Q: A tyrosine, able both to pack and to hydrogen-bond, stands out on the helical face of this target, a rubrerythrin family protein from Anoxybacillus.

Target sequence: MYYYDPYATYYREQPKTGSIRKLANDLLNGMKGEATAIHFYTQLMQLAKTNEEKLYISHALKDEQAHLQQFVHLYISLFGAQPVYQAESKTFSSFAEGLKIAREDEFEAYEQYRNTYLSTHDQHIRDVFFRAMTDEIEHALRFSILALEQARS

Starting minibinder: DEEDETEFLRELLAELDEELPADYEERDDDDVTEEERRERRERFLRIIQLFWEVASRLVKLEDDGTDDDEEAEERLRRLMREFSPIKEKFKRRR

How is each trial judged?

A: Against the template, the best design so far. Structures and outcomes alike are computed, and nothing is measured. Mutations are in the binder, whose second and third helices face the site; the partners they touch are target residues.

Q: The first trial is E19→V + R46→A + W52→N + R77→K. W52 packs against F107, Y110, E111 and I137, while R77 pairs with target E52 and E149. The others lack steady partners. Is predicted binding lower or higher?

A: Far lower. The binder sits differently, and no new residue holds a contact. Changing both anchors together may be responsible.

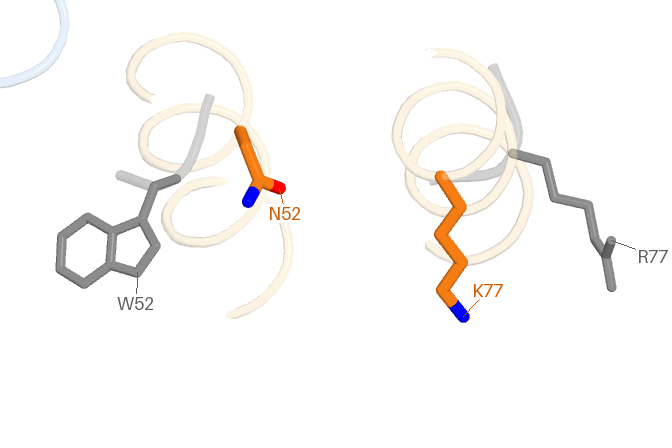
W52→N and R77→K with the old binder overlaid on the new pose, old side chains gray and new orange; no target residue (blue in close-ups) is near enough to draw. Here and below, any dashes link polar atoms that lie close in one sampled model; the text counts only contacts that most of the models share.

Q: Next is E35→Y + R46→F + D63→S + E73→Q. Only D63 and E73 hold contacts, including salt bridges to R103 and R152 respectively. True or false: predicted binding weakens.

A: True, greatly. No reliable pose emerges, so contacts cannot explain why.

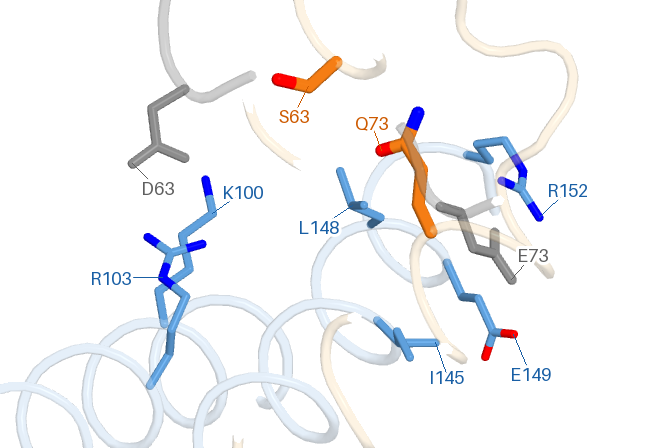
E73→Q and D63→S overlaid on the earlier pose, near target R103, E149 and R152.

Q: Take F44→V + D63→N + D69→E + R77→Q. F44 rests on F130, D69 on L148 and R152, and D63 and R77 form their salt bridges. Does this reduce predicted affinity?

A: No, it seems steady, and the template stays. The pose changes and the new residues lack steady contacts, so this says little about the original interface.

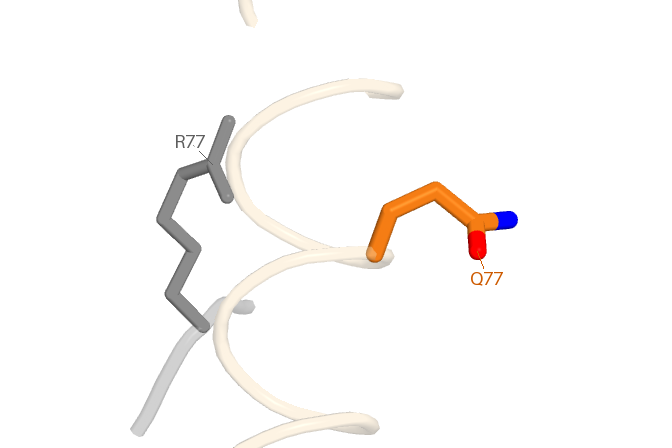
R77→Q with the old binder overlaid on the new pose and no target residue nearby.

Q: In I48→T + S56→R, I48 lies against Y110 and S56 grazes F107. Is modelled binding lower or higher?

A: Higher, making this the template. T48 touches Y110 and I137, while R56 packs on F107 and pairs with E104. Either mutation could help, as both suit a hydrophobic patch with polar edges.

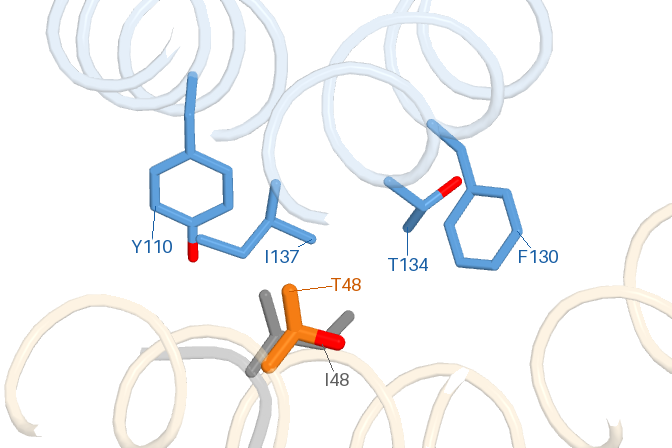
I48→T among target Y110, F130, T134 and I137.

Q: Now F51→E + E73→D + F90→M + R94→H. F51 brushes L141, E73 pairs with R152, F90 meets F130, and R94 is free. True or false: expected binding weakens.

A: False; it barely shifts, and the template stays. D73 and M90 lose contact, but the pose moves and the binder's first helix reaches S144, I145 and R152, perhaps compensating.

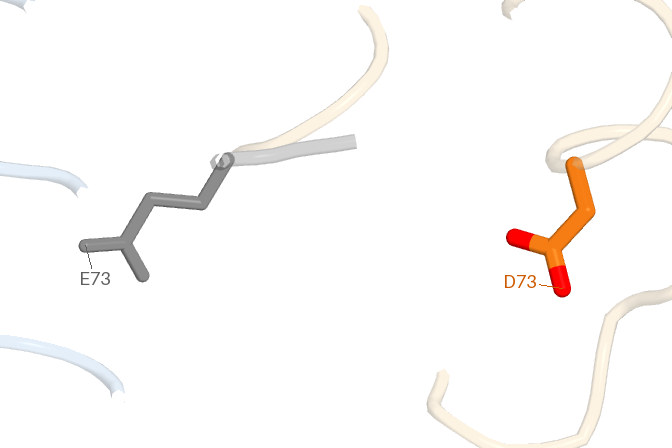
E73→D with the old binder overlaid on the new pose and no target residue nearby.

Q: Consider F51→H + W52→N + E62→L + E70→P. F51 grazes L141, W52 covers the Y110 patch, E62 touches L148, and E70 skims R152. Does predicted affinity fall?

A: No, it seems unchanged, so nothing carries forward. In a shifted pose, N52 still meets Y110 and I137 and hydrogen-bonds to E111. Tryptophan is apparently not essential here.

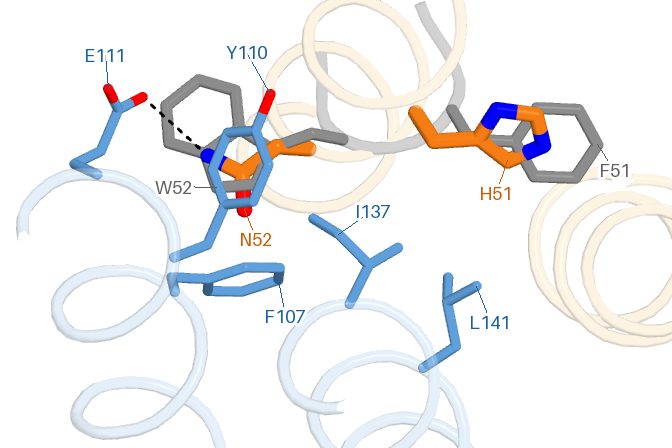
W52→N and F51→H beside target F107, Y110, E111, I137 and L141.

Q: D68→V changes a loop residue with no steady partner. Is predicted binding lower or higher?

A: Higher, and it becomes the template. V68 packs against L148, and its backbone hydrogen-bonds to R152. Valine probably covers the leucine better than a charged aspartate can. Binder E62 also leaves L148 and pairs with K100.

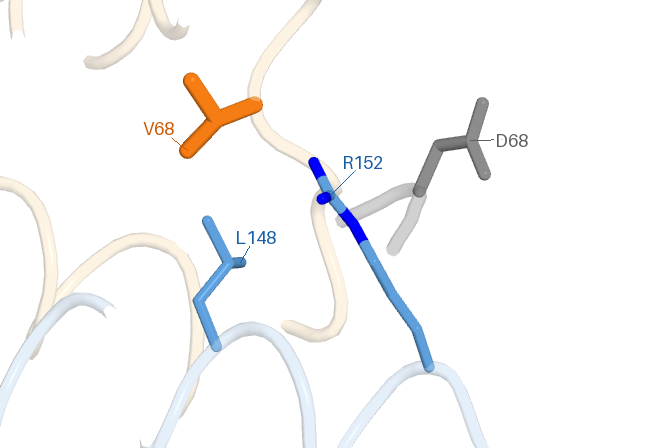
D68→V near target L148 and R152, with the old binder overlaid on the new pose.

Q: Then comes Q49→E + R81→D + F83→Y + K91→R. Q49 hydrogen-bonds to Y110 and R114, R81 is free, F83 contacts I137 and E138, and K91 touches R131 and pairs with D135. True or false: modelled binding weakens.

A: False, it strengthens, giving a new template. E49 forms a salt bridge with R114, and D81 with R142. Y83 keeps its packing and hydrogen-bonds to the T134 backbone. R91 retains D135 and adds hydrogen bonds to T134 and the R131 backbone. Better polar matching is plausible, though no single mutation can take the credit.

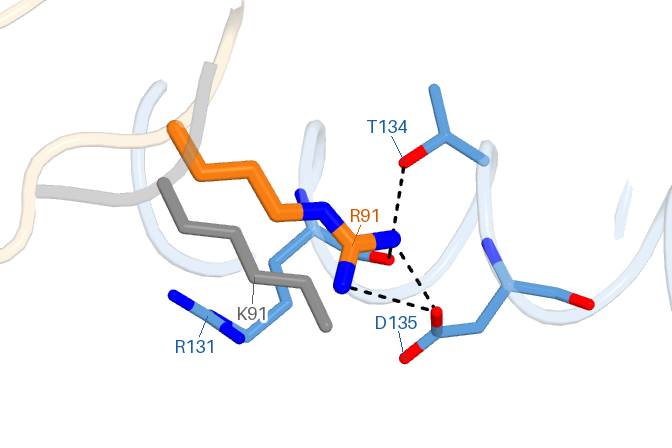
K91→R beside target R131, T134 and D135.

Q: In R37→E + L58→K + E62→Q + L76→V, R37 is free, L58 grazes L141, S144 and L148, E62 pairs with K100 and R103, and L76 packs on L141 and I145. Does expected affinity drop?

A: Yes, sharply. Q62 trades its salt bridges for contact with S144 and L148, while V76 hardly reaches L141. Lost charge pairing and thinner hydrophobic packing may both contribute.

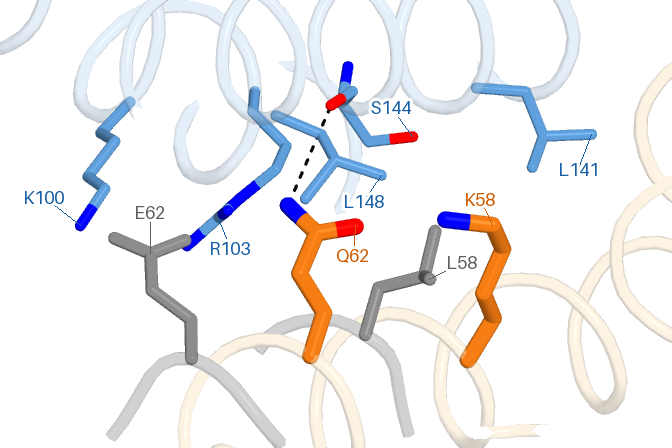
E62→Q and L58→K near target K100, R103, L141, S144 and L148.

Q: E49→D shortens a residue that contacts Y110 and pairs with R114. Is predicted binding lower or higher?

A: Neither; essentially the same, so E49 stays. D49 loses Y110 but keeps the salt bridge, suggesting that reach matters little while the charge pair survives.

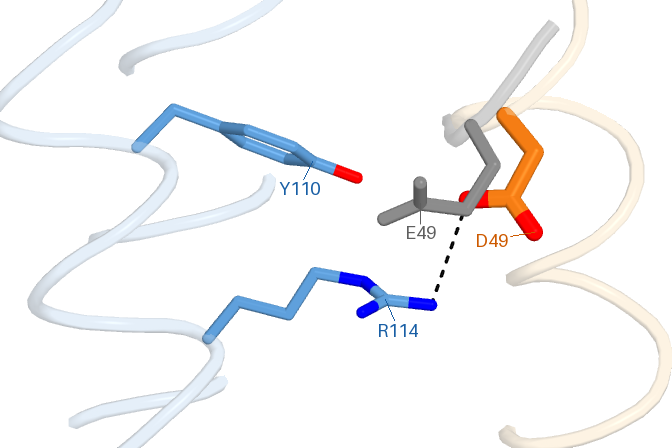
E49→D beside target Y110 and R114.

Q: Next, L45→N + R56→Q + V59→A + R91→L. L45 packs on F130 and M133, R56 now lacks a steady partner, V59 meets F107, and R91 engages R131, T134 and D135. True or false: computed binding weakens.

A: True. N45 only skims F130, and L91 packs on F130 and R131 without arginine's polar bonds. Either loss could matter.

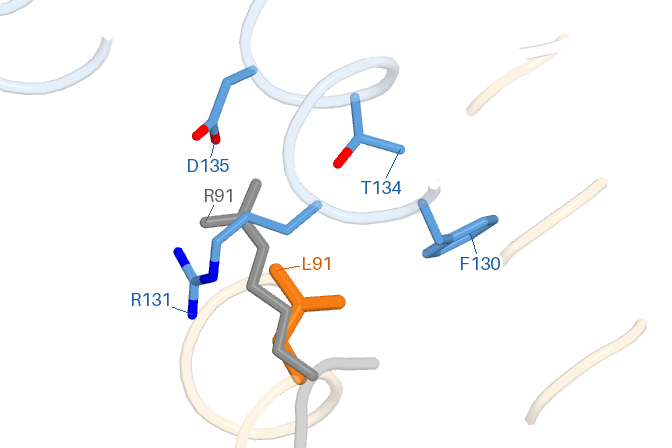
R91→L near target F130, R131, T134 and D135.

Q: R91→F alone replaces that same partner of R131, T134 and D135. Does it reduce predicted affinity?

A: Yes, it seems to. Like leucine, F91 rests on F130 and R131 but loses the salt bridge and hydrogen bonds. Those bonds apparently outweigh hydrophobic packing, even though arginine sits near the positive R131.

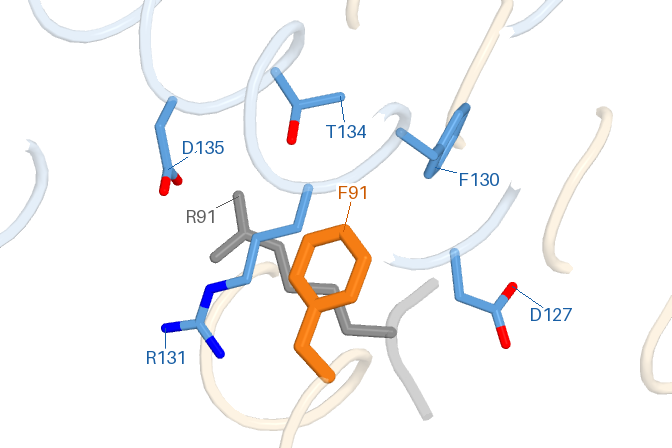
R91→F among target D127, F130, R131, T134 and D135.

Q: Take W52→D + E62→L + R77→K + Y83→F. W52 touches Y110, E111 and I137, E62 and R77 hold their salt bridges, and Y83 bonds to T134. Is modelled binding lower or higher?

A: Lower. K77 preserves its pairings, but L62 loses its own and F83 drops the hydrogen bond. D52 puts negative charge beside E111, a possible repulsion that the neutral asparagine avoids.

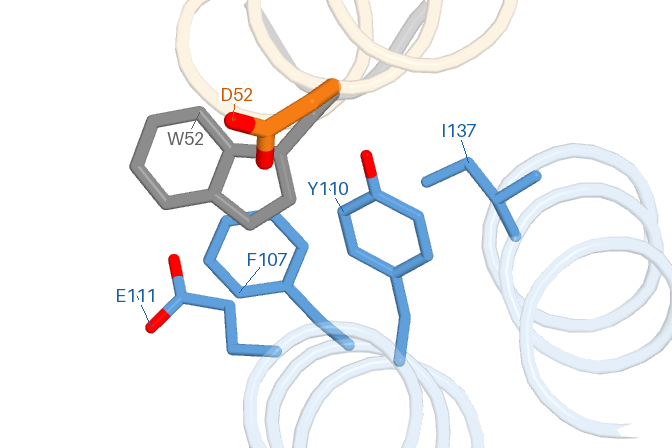
W52→D beside target F107, Y110, E111 and I137.

Q: In E15→R + E73→L, E15 is free, while E73 touches L148 and pairs with R152 near the negative E149. True or false: predicted binding weakens.

A: False; it hardly moves, and the template stays. L73 packs against I145. That contact and relief from repulsion may offset the lost salt bridge.

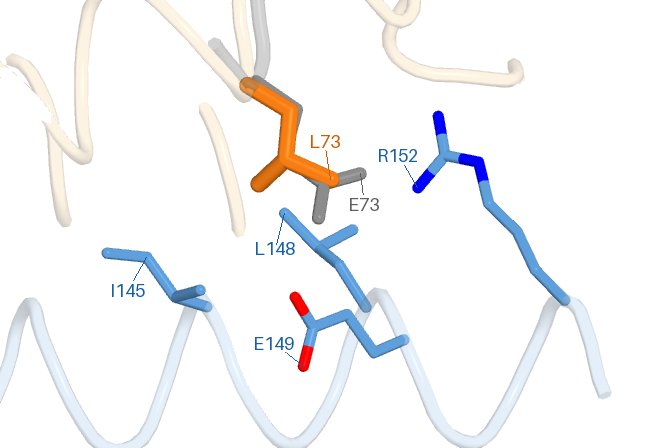
E73→L near target I145, L148, E149 and R152.

Q: Now R37→G + E49→L + E70→D + R77→H. R37 is free, E49 pairs with R114, E70 grazes R152, and R77 pairs with target E52 and E149. Does expected affinity decrease?

A: Yes, it appears to. D70 gains a salt bridge to R152, but L49 only packs, and H77 keeps I145 with just a hydrogen bond to E149. The lost charge pairs probably outweigh the gain.

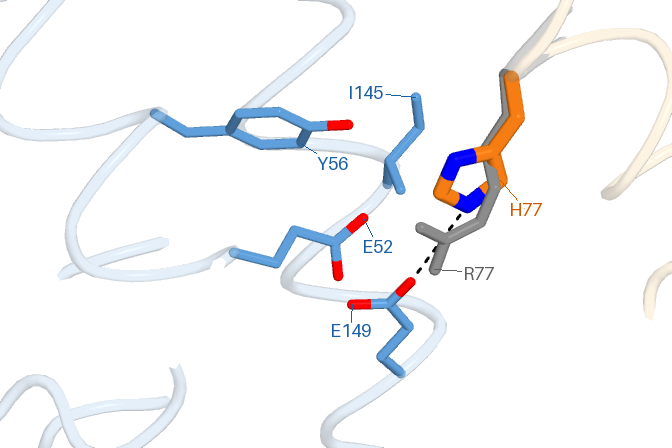
R77→H near target E52, Y56, I145 and E149.

Q: Which design comes out best?

A: The one carrying I48→T + Q49→E + S56→R + D68→V + R81→D + F83→Y + K91→R, predicted to bind far better than the start, with a confidently modelled interface.

Final sequence: DEEDETEFLRELLAELDEELPADYEERDDDDVTEEERRERRERFLRITELFWEVARRLVKLEDDGTDVDEEAEERLRRLMDEYSPIKEKFRRRR

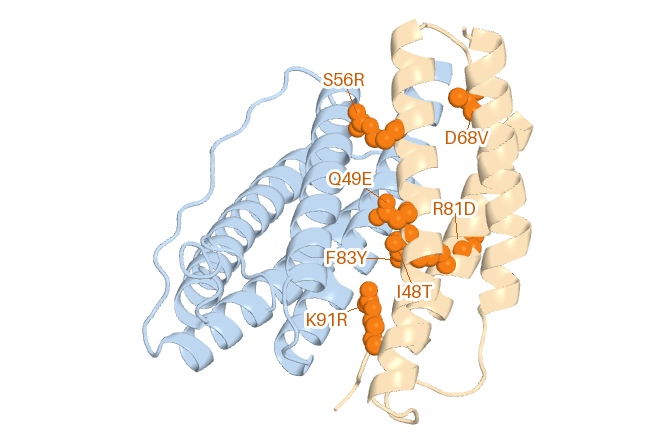
The final complex, target pale blue and binder pale orange, with changed side chains as orange spheres.

Q: What does this target want from a binder?

A: The predictions favor a hydrophobic stripe with matched charges around it. Binder F44 and L45 cover target F130, T48 and W52 meet Y110 and I137, L76 and M80 cover L141, and Y83 packs while bonding to T134. A hydrophobic loop residue at 68 suits L148.

Around the rim, they favor acids at binder 49, 62 and 81, facing target R114, K100 with R103, and R142, and bases at 77 and 91, facing target E52 with E149, and D135. Binder 73 seems flexible.

They disfavor hydrophobic replacements for R91. An acid at binder 52, a polar residue at 45, a smaller one at 76 and stripping the rim's charges also look risky, though that evidence comes from combined mutations.